# Shaping a nanobody against a bacterial ferredoxin

The surface our binder covers is a patch of loops flanked by short helical stretches on a bacterial ferredoxin. It offers small hydrophobic side chains to lean on and exposed backbone for hydrogen bonds. Every structure and binding effect we discuss is a computed prediction, and any could be mistaken.

Here is the target: MPHVVTEKCIKCKYTECVESCPVSCFHEGQNMVVIDPDTCIDCGVCETTCPIGACVADSDPQAAAFADLNREYAAKWPSISSKKAPFDDADAWKDVPNKAKDHFSPEPGEGA

And here is our starting nanobody: QVQLQESGGGLVQAGGSLRLSCAASAADFSGYFMGWYRQAPGKERAAAAAAYRGKPVIAADSVKGRFTISRDNAKNTVYLQMNSLKPEDTAVYYCAAFDVETKSPDYWGQGTQVTVSS

A model of the two together, with the target as the first chain:
């Protein structure tokens, strides 16, 4: 069962998970990353490496709410395999509620 | 078949060190993603460190700078060097192997207890 990126990633994008992923299953949007569920090997390293807990196991109650978002945008957004700097104000956004509703951007990132 | 056996756990005083070993008794491990996971009392199992093709990852911030993962492909063995141990490192430590190419079922060791006393 694949891991899922939740709304906690929105406007933070620490990308520690990207660097640690052995199969490069991450895809980059303008203000978050998502997991391609068909590539993920479910090793769980991303859940631990993310400093804010944005990556969760499929068994986590949060996963169901974001699984479709991850699948849809993994198909649309470019792959990312190298860590990037988080947004300058990522720490201010890490605990903001309802980011998927209020702040999600469907636009792709640059990838790579 | 991949079979994993952990060793090196035990009781140690805070500030001490332990080296965990995970030996594979089966075919070449060079193509596997290998990880050390730990489960503290009352908590879910979580990644501590992993290695793939010589790229080490220290997954948990709380052990960064204290734990080092290394891999000897000739011996089909992965090691976790744990320095400056703290009581919060007390857990059962599991070795796991993931076949990146086939996405076959993952393999897990039976676990080795690490207990850090103050």
């Amino acid at each position: 069962m694949p891991h899922v990126v939740t709304e906690k990633c929105i406007k933070c994008k620490y990308t520690e998970c990207v660097e640690s992923c052995p199969v490069s299953c991450f895809h980059e949007g303008q203000n978050m990353v998502v997991i391609d569920p068909d590539t993920c090997i479910d090793c769980g390293v991303c859940e631990t490496t993310c400093p804010i807990g944005a990556c969760v196991a499929d068994s986590d109650p949060q996963a169901a709410a974001f699984a479709d978002l991850n699948r849809e945008y993994a198909a649309k957004w470019p792959s990312i395999s190298s860590k990037k700097a988080p947004f300058d104000d990522a720490d201010a956004w890490k605990d903001v509620p309802n980011k998927a509703k209020d702040h999600f951007s469907p636009e792709p990132g640059e990838g790579a | 078949q991949v079979q994993l056996q952990e060793s090196g756990g035990g009781l140690v005083q805070a500030g001490g060190s332990l080296r965990l070993s995970c030996a594979a008794s089966a075919a070449d491990f060079s193509g596997y993603f290998m990880g050390w996971y730990r489960q503290a009392p009352g908590k879910e199992r979580a990644a501590a460190a992993a290695a793939y093709r010589g790229k080490p990852v220290i997954a948990a911030d709380s052990v960064k700078g204290r734990f080092t993962i290394s891999r000897d492909n000739a011996k089909n063995t992965v090691y976790l060097q744990m320095n400056s141990l703290k009581p919060e490192d007390t857990a059962v430590y599991y070795c796991a192997a993931f076949d990146v190419e086939t996405k076959s079922p993952d393999y897990w060791g039976q676990g080795t207890q690490v207990t850090v006393s103050s």

Numbering runs sequentially along each chain, not by an antibody scheme. The target's loops present P22, V23 and the stretch from P37 to G44, while its helices supply E19, S20, V45, T48 and T49. We compare each candidate with the current lead, initially this starting design. Edits always refer to the binder.

## 1. F98I

If we introduce F98I, we see much looser predicted binding. In CDR3, F98 rests against the target's I41 and C43, but with isoleucine no reliable pose emerges. In this setting, the smaller side chain may cover that loop too thinly.

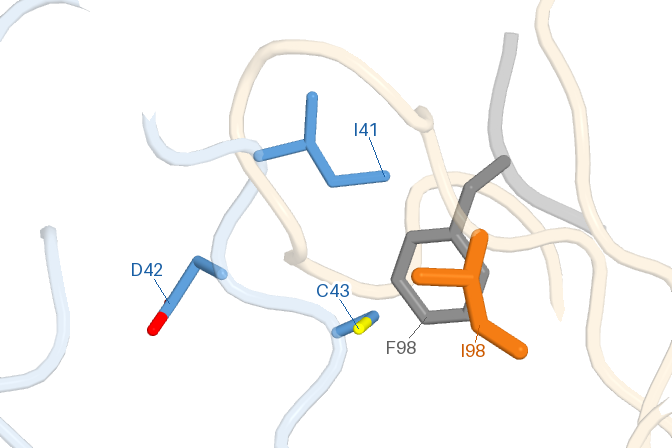
F98I is overlaid on the earlier pose near target I41, D42 and C43, with the old side chain gray, the new orange and target residues blue. The close-ups each come from a single predicted structure, whose polar contacts are dashed; the description keeps to bonds found in a majority of the models.

## 2. K55R and A59I

Should the binder carry K55R and A59I, its predicted affinity falls sharply. In CDR2, K55 hydrogen-bonds to the backbone of target E19, and A59 sits against target T48. Both replacements add bulk and the pose becomes uncertain, but we cannot separate their effects.

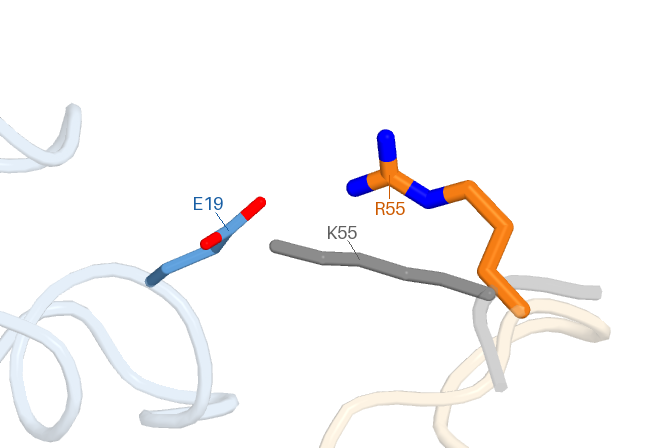
K55R is overlaid on the earlier pose beside target E19.

## 3. F33I and V57I

Applied to the current lead, F33I with V57I disfavors binding in the model. F33, in CDR1, spans the target's P22, C43 and V45, while V57, in CDR2, meets target S20. The candidate has no dependable pose, so we cannot tell which contacts suffer.

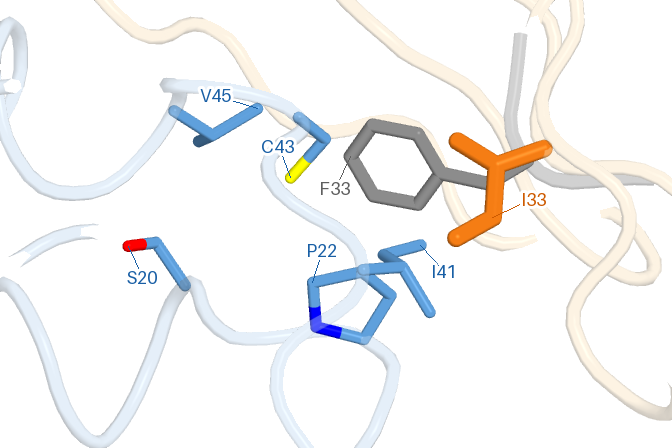
F33I appears with target S20, P22, I41, C43 and V45.

## 4. A59S and K103Y

With A59S and K103Y, predicted affinity sinks below the current lead's, and the docking is unclear. Serine adds polarity against target T48. Tyrosine replaces a CDR3 lysine that hydrogen-bonds to the backbone of target D38 and lies along T39. Losing positive charge beside this acidic loop may hurt.

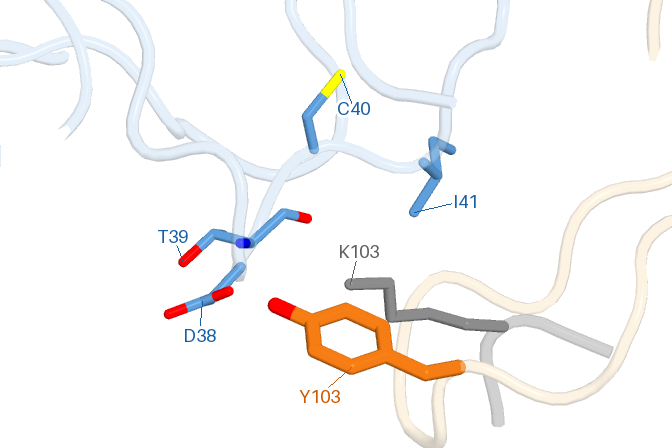
K103Y appears with target D38, T39, C40 and I41.

## 5. F33Y and A59V

Following F33Y and A59V, the target is predicted to be bound far worse, with no settled pose. We add a hydroxyl to the ring facing target P22, C43 and V45, and a branch beside T48. Either could crowd a close fit.

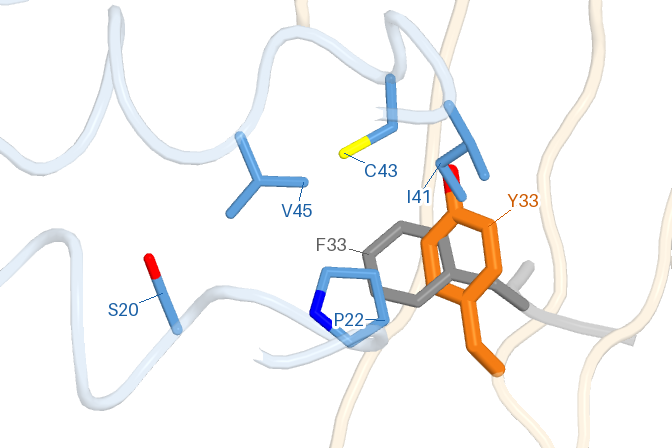
F33Y is shown among target P22, I41, C43 and V45.

## 6. F33W and Y52I

If we make F33W and Y52I, modelled binding loosens greatly. Both original rings lean on target P22, and aromatic faces often suit proline. Enlarging one and removing the other may spoil that arrangement, though we have no trustworthy pose to check.

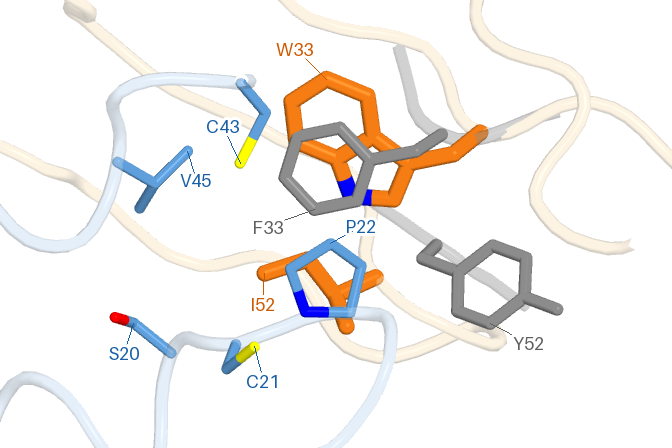
F33W and Y52I appear around target P22, C43 and V45.

## 7. V57H and K103I

Should the binder carry V57H and K103I, its expected affinity drops steeply and its placement becomes uncertain. Histidine brings a polar ring toward target S20, and isoleucine cannot supply lysine's hydrogen bond to the D38 backbone. Either might be responsible.

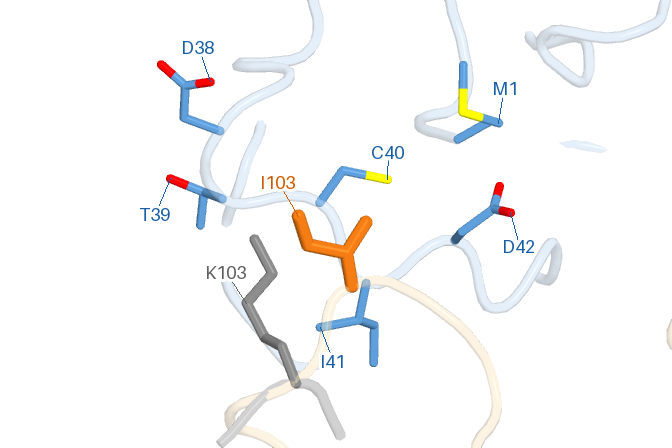
K103I is overlaid on the earlier pose near target D38, T39 and I41.

## 8. Y52W

Applied alone, Y52W is predicted to be about binding-neutral. Tryptophan rests on target P22 as tyrosine does, so the larger ring seems tolerated without adding much. We keep tyrosine.

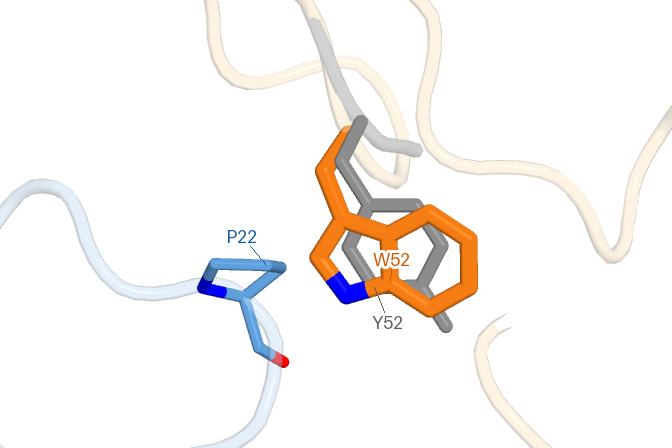
Y52W is shown beside target P22.

## 9. F33W and V100F

With F33W and V100F, computed affinity sinks far below the current lead's. We enlarge both the central ring and the CDR3 valine that touches target V23. No convincing pose results, perhaps because the surface lacks room.

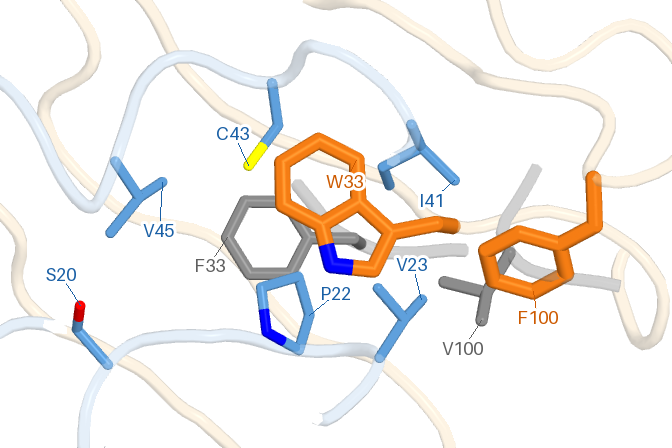
F33W and V100F appear with target P22, V23, I41 and C43.

## 10. F98L and V100Q

Following F98L and V100Q, we expect the target to be bound much worse. The ring over target I41 and C43 disappears, and a polar amide replaces the valine against V23. Hydrophobic contact may suffer, but the pose is too uncertain to say.

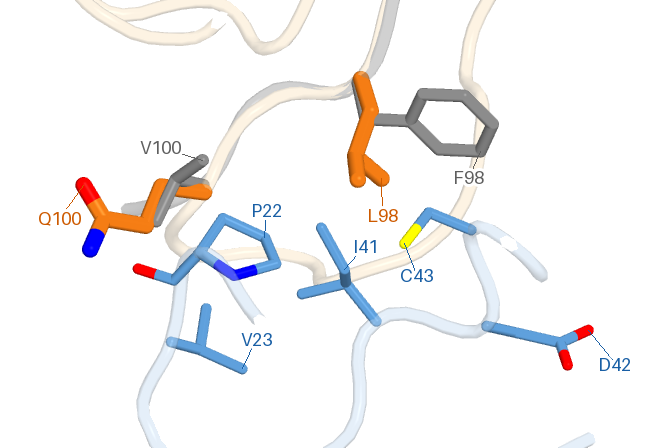
F98L and V100Q are overlaid on the earlier pose near target V23, I41 and C43.

## 11. V57I

If we introduce V57I alone, we see tighter predicted binding. Isoleucine keeps the contact with target S20, and its extra carbon may fill the space better. This suggests F33I was the liability in candidate 3. V57I joins the current lead.

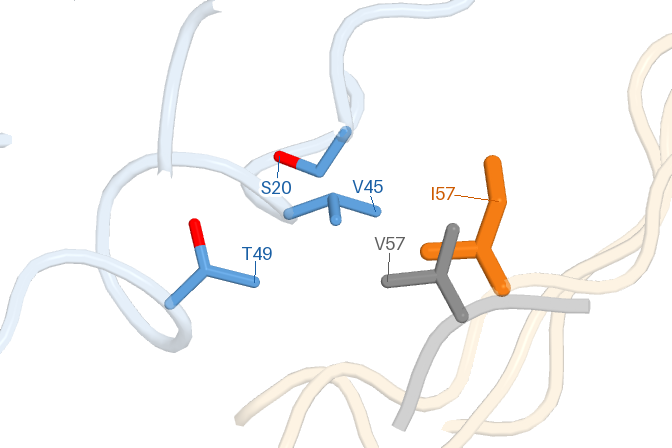
V57I appears with target S20, V45 and T49.

## 12. Y52M and A59V

Should the binder carry Y52M and A59V, its modelled affinity falls. Methionine still reaches target P22, but valine loses alanine's steady contact with T48. F33 also slips off target I41, which it touches in the current lead. The extra bulk at 59 may shift the binder, although neither edit is isolated.

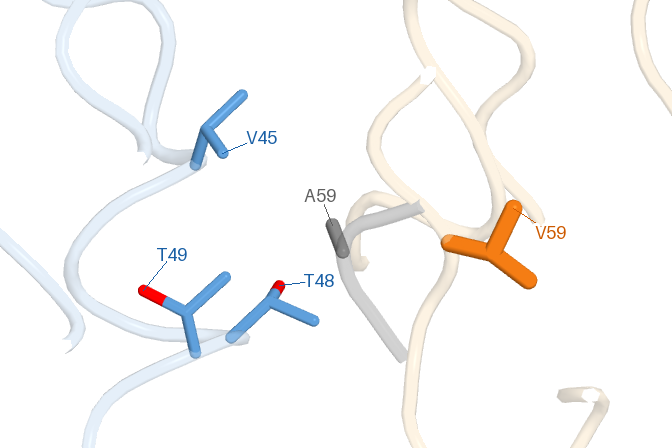
A59V appears with target V45, T48 and T49.

## 13. Y52W and I58T

Applied to the current lead, Y52W with I58T is predicted to disfavor binding. W52 stays on target P22, while T58 grazes target T49, where I58 has no lasting contact. Since Y52W was neutral earlier, suspicion falls on I58T, though the contacts do not explain why.

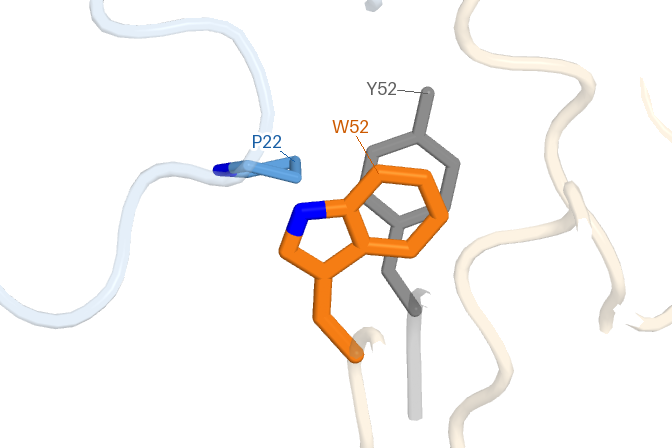
Y52W is shown next to target P22.

## 14. I57V and D106R

With I57V and D106R, predicted affinity stays roughly level. Valine still meets target S20. In CDR3, R106 hydrogen-bonds to the backbone of target I41 and D42, where aspartate had no steady contact, but F98 loses target C43. Gains and losses may cancel, and we keep neither edit.

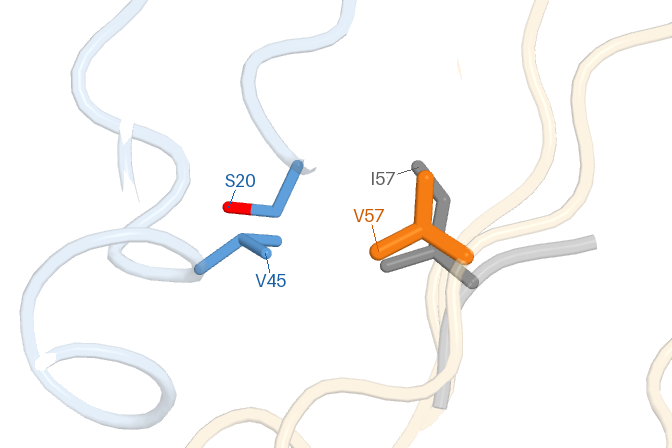
I57V appears with target S20 and V45.

## 15. F98I and K103R

Following F98I and K103R, the target is predicted to be bound better. I98 retains target I41 and C43. R103 keeps the hydrogen bond to the target's D38 backbone and adds one to that of C40, although its contact with T39 goes, as does V100's with target V23.

Recall that F98I alone did badly in the starting design. Arginine's broad hydrogen-bonding head may compensate, but I57 is now present too, so context matters. Both edits enter the current lead.

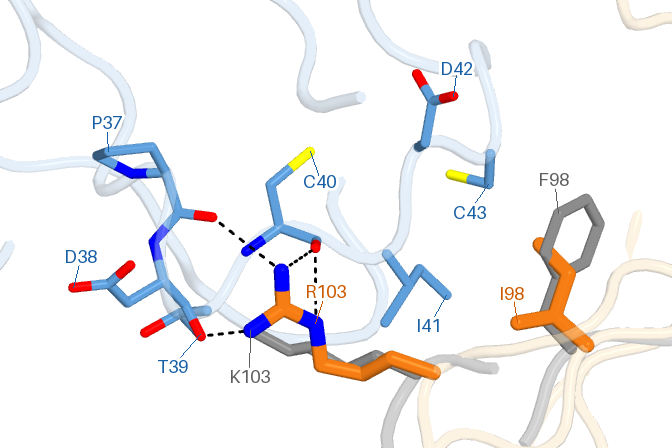
K103R and F98I appear along the target loop from P37 to C43.

## 16. F33E and I57H

If we introduce F33E and I57H, we see far looser predicted binding and no clear pose. Glutamate puts charge against the target's nonpolar P22, I41, C43 and V45, which is probably costly. Histidine replaces an isoleucine that now only brushes target S20, P22 and V45.

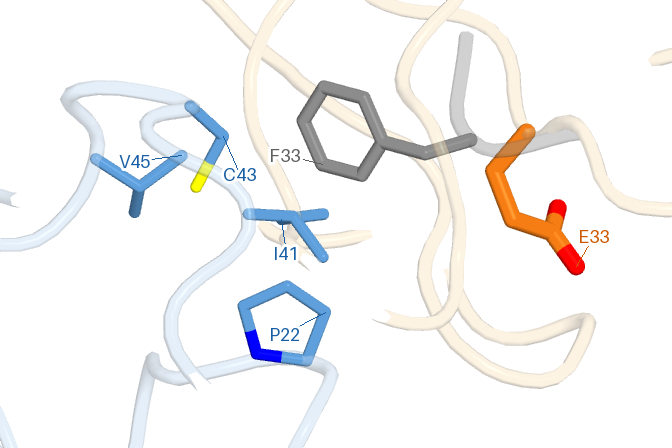
F33E is overlaid on the earlier pose among target P22, I41, C43 and V45.

## 17. F33W and I57V

Should the binder carry F33W and I57V, its computed affinity plunges and the pose is unresolved. Valine shortens the reach toward target S20, but it has docked well before. That points toward tryptophan fitting poorly between target P22 and C43.

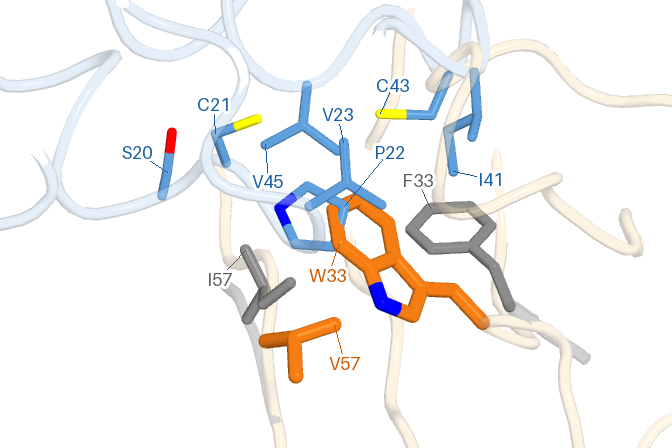
F33W and I57V are overlaid on the earlier pose near target S20, P22, C43 and V45.

## 18. F33I and R103K

Applied to the current lead, F33I with R103K strongly disfavors predicted binding, leaving no credible pose. We remove both the central ring and the arginine that reaches the backbone of target C40. Both losses plausibly contribute.

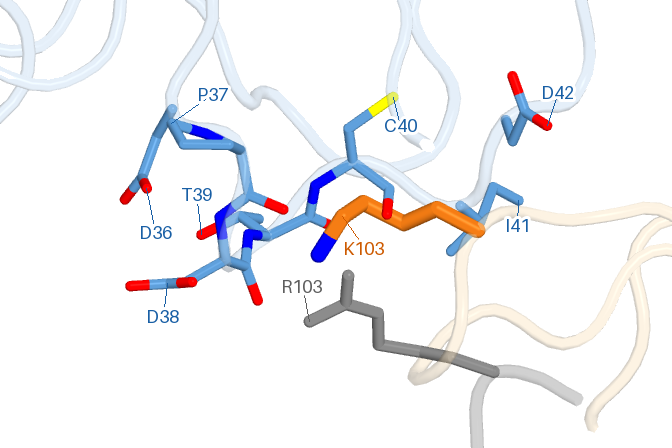
R103K is overlaid on the earlier pose beside the target loop from D36 to D42.

## 19. D28N and D106S

With D28N and D106S, predicted affinity rises above the current lead's. Neither position, in CDR1 and CDR3 respectively, steadily touches the target before or after, so contacts do not explain this. Shedding negative charge may ease repulsion from an acidic target. We keep both edits.

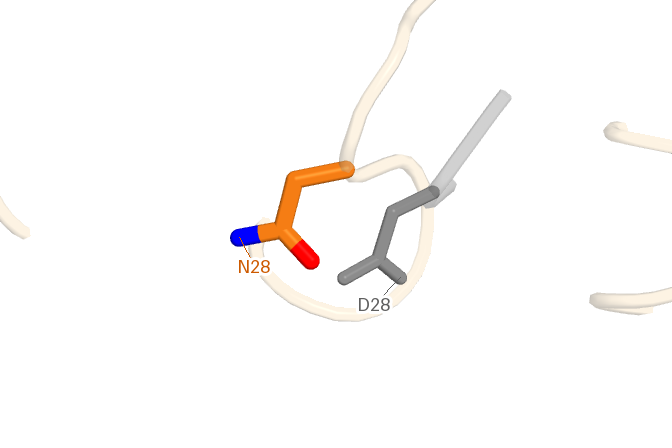
D28N is shown with no target residue close enough to draw.

## What this target wants

Our best design is candidate 19, carrying D28N, V57I, F98I, K103R and D106S. It has a confidently modelled interface and is predicted to bind far better than the start.

Its sequence is: QVQLQESGGGLVQAGGSLRLSCAASAANFSGYFMGWYRQAPGKERAAAAAAYRGKPIIAADSVKGRFTISRDNAKNTVYLQMNSLKPEDTAVYYCAAIDVETRSPSYWGQGTQVTVSS

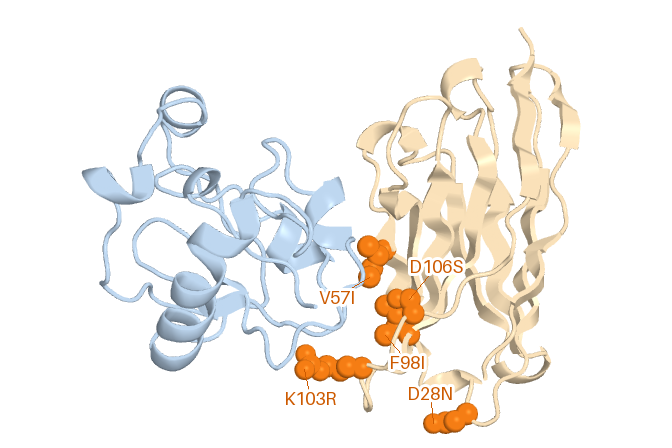
The final complex shows the target in pale blue, the binder in pale orange and the side chains changed from the start as orange spheres.

The predictions favor phenylalanine at binder position 33, spanning target P22, I41, C43 and V45. Every candidate replacing it loses ground, though always alongside another edit. Around it, they favor an aromatic ring at 52 on target P22, isoleucine at 57 against S20 and P22, and a small alanine at 59 against T48. Binder I98 and V100 cover target I41, with I98 succeeding only in the company of I57 and R103.

Target backbone provides the polar anchors. Binder R103 bonds to P37, D38 and C40, and binder K55 to E19 and C21. From the framework, the untested Y37 bonds to target C43, while A47 rests on V45 and bonds through its backbone to T48.

Overall, the predictions favor a snug hydrophobic center, long basic side chains reaching target backbone, and less negative charge nearby. They caution against resizing or charging position 33, adding bulk at 59, and giving up the positive hydrogen-bond donor at 103.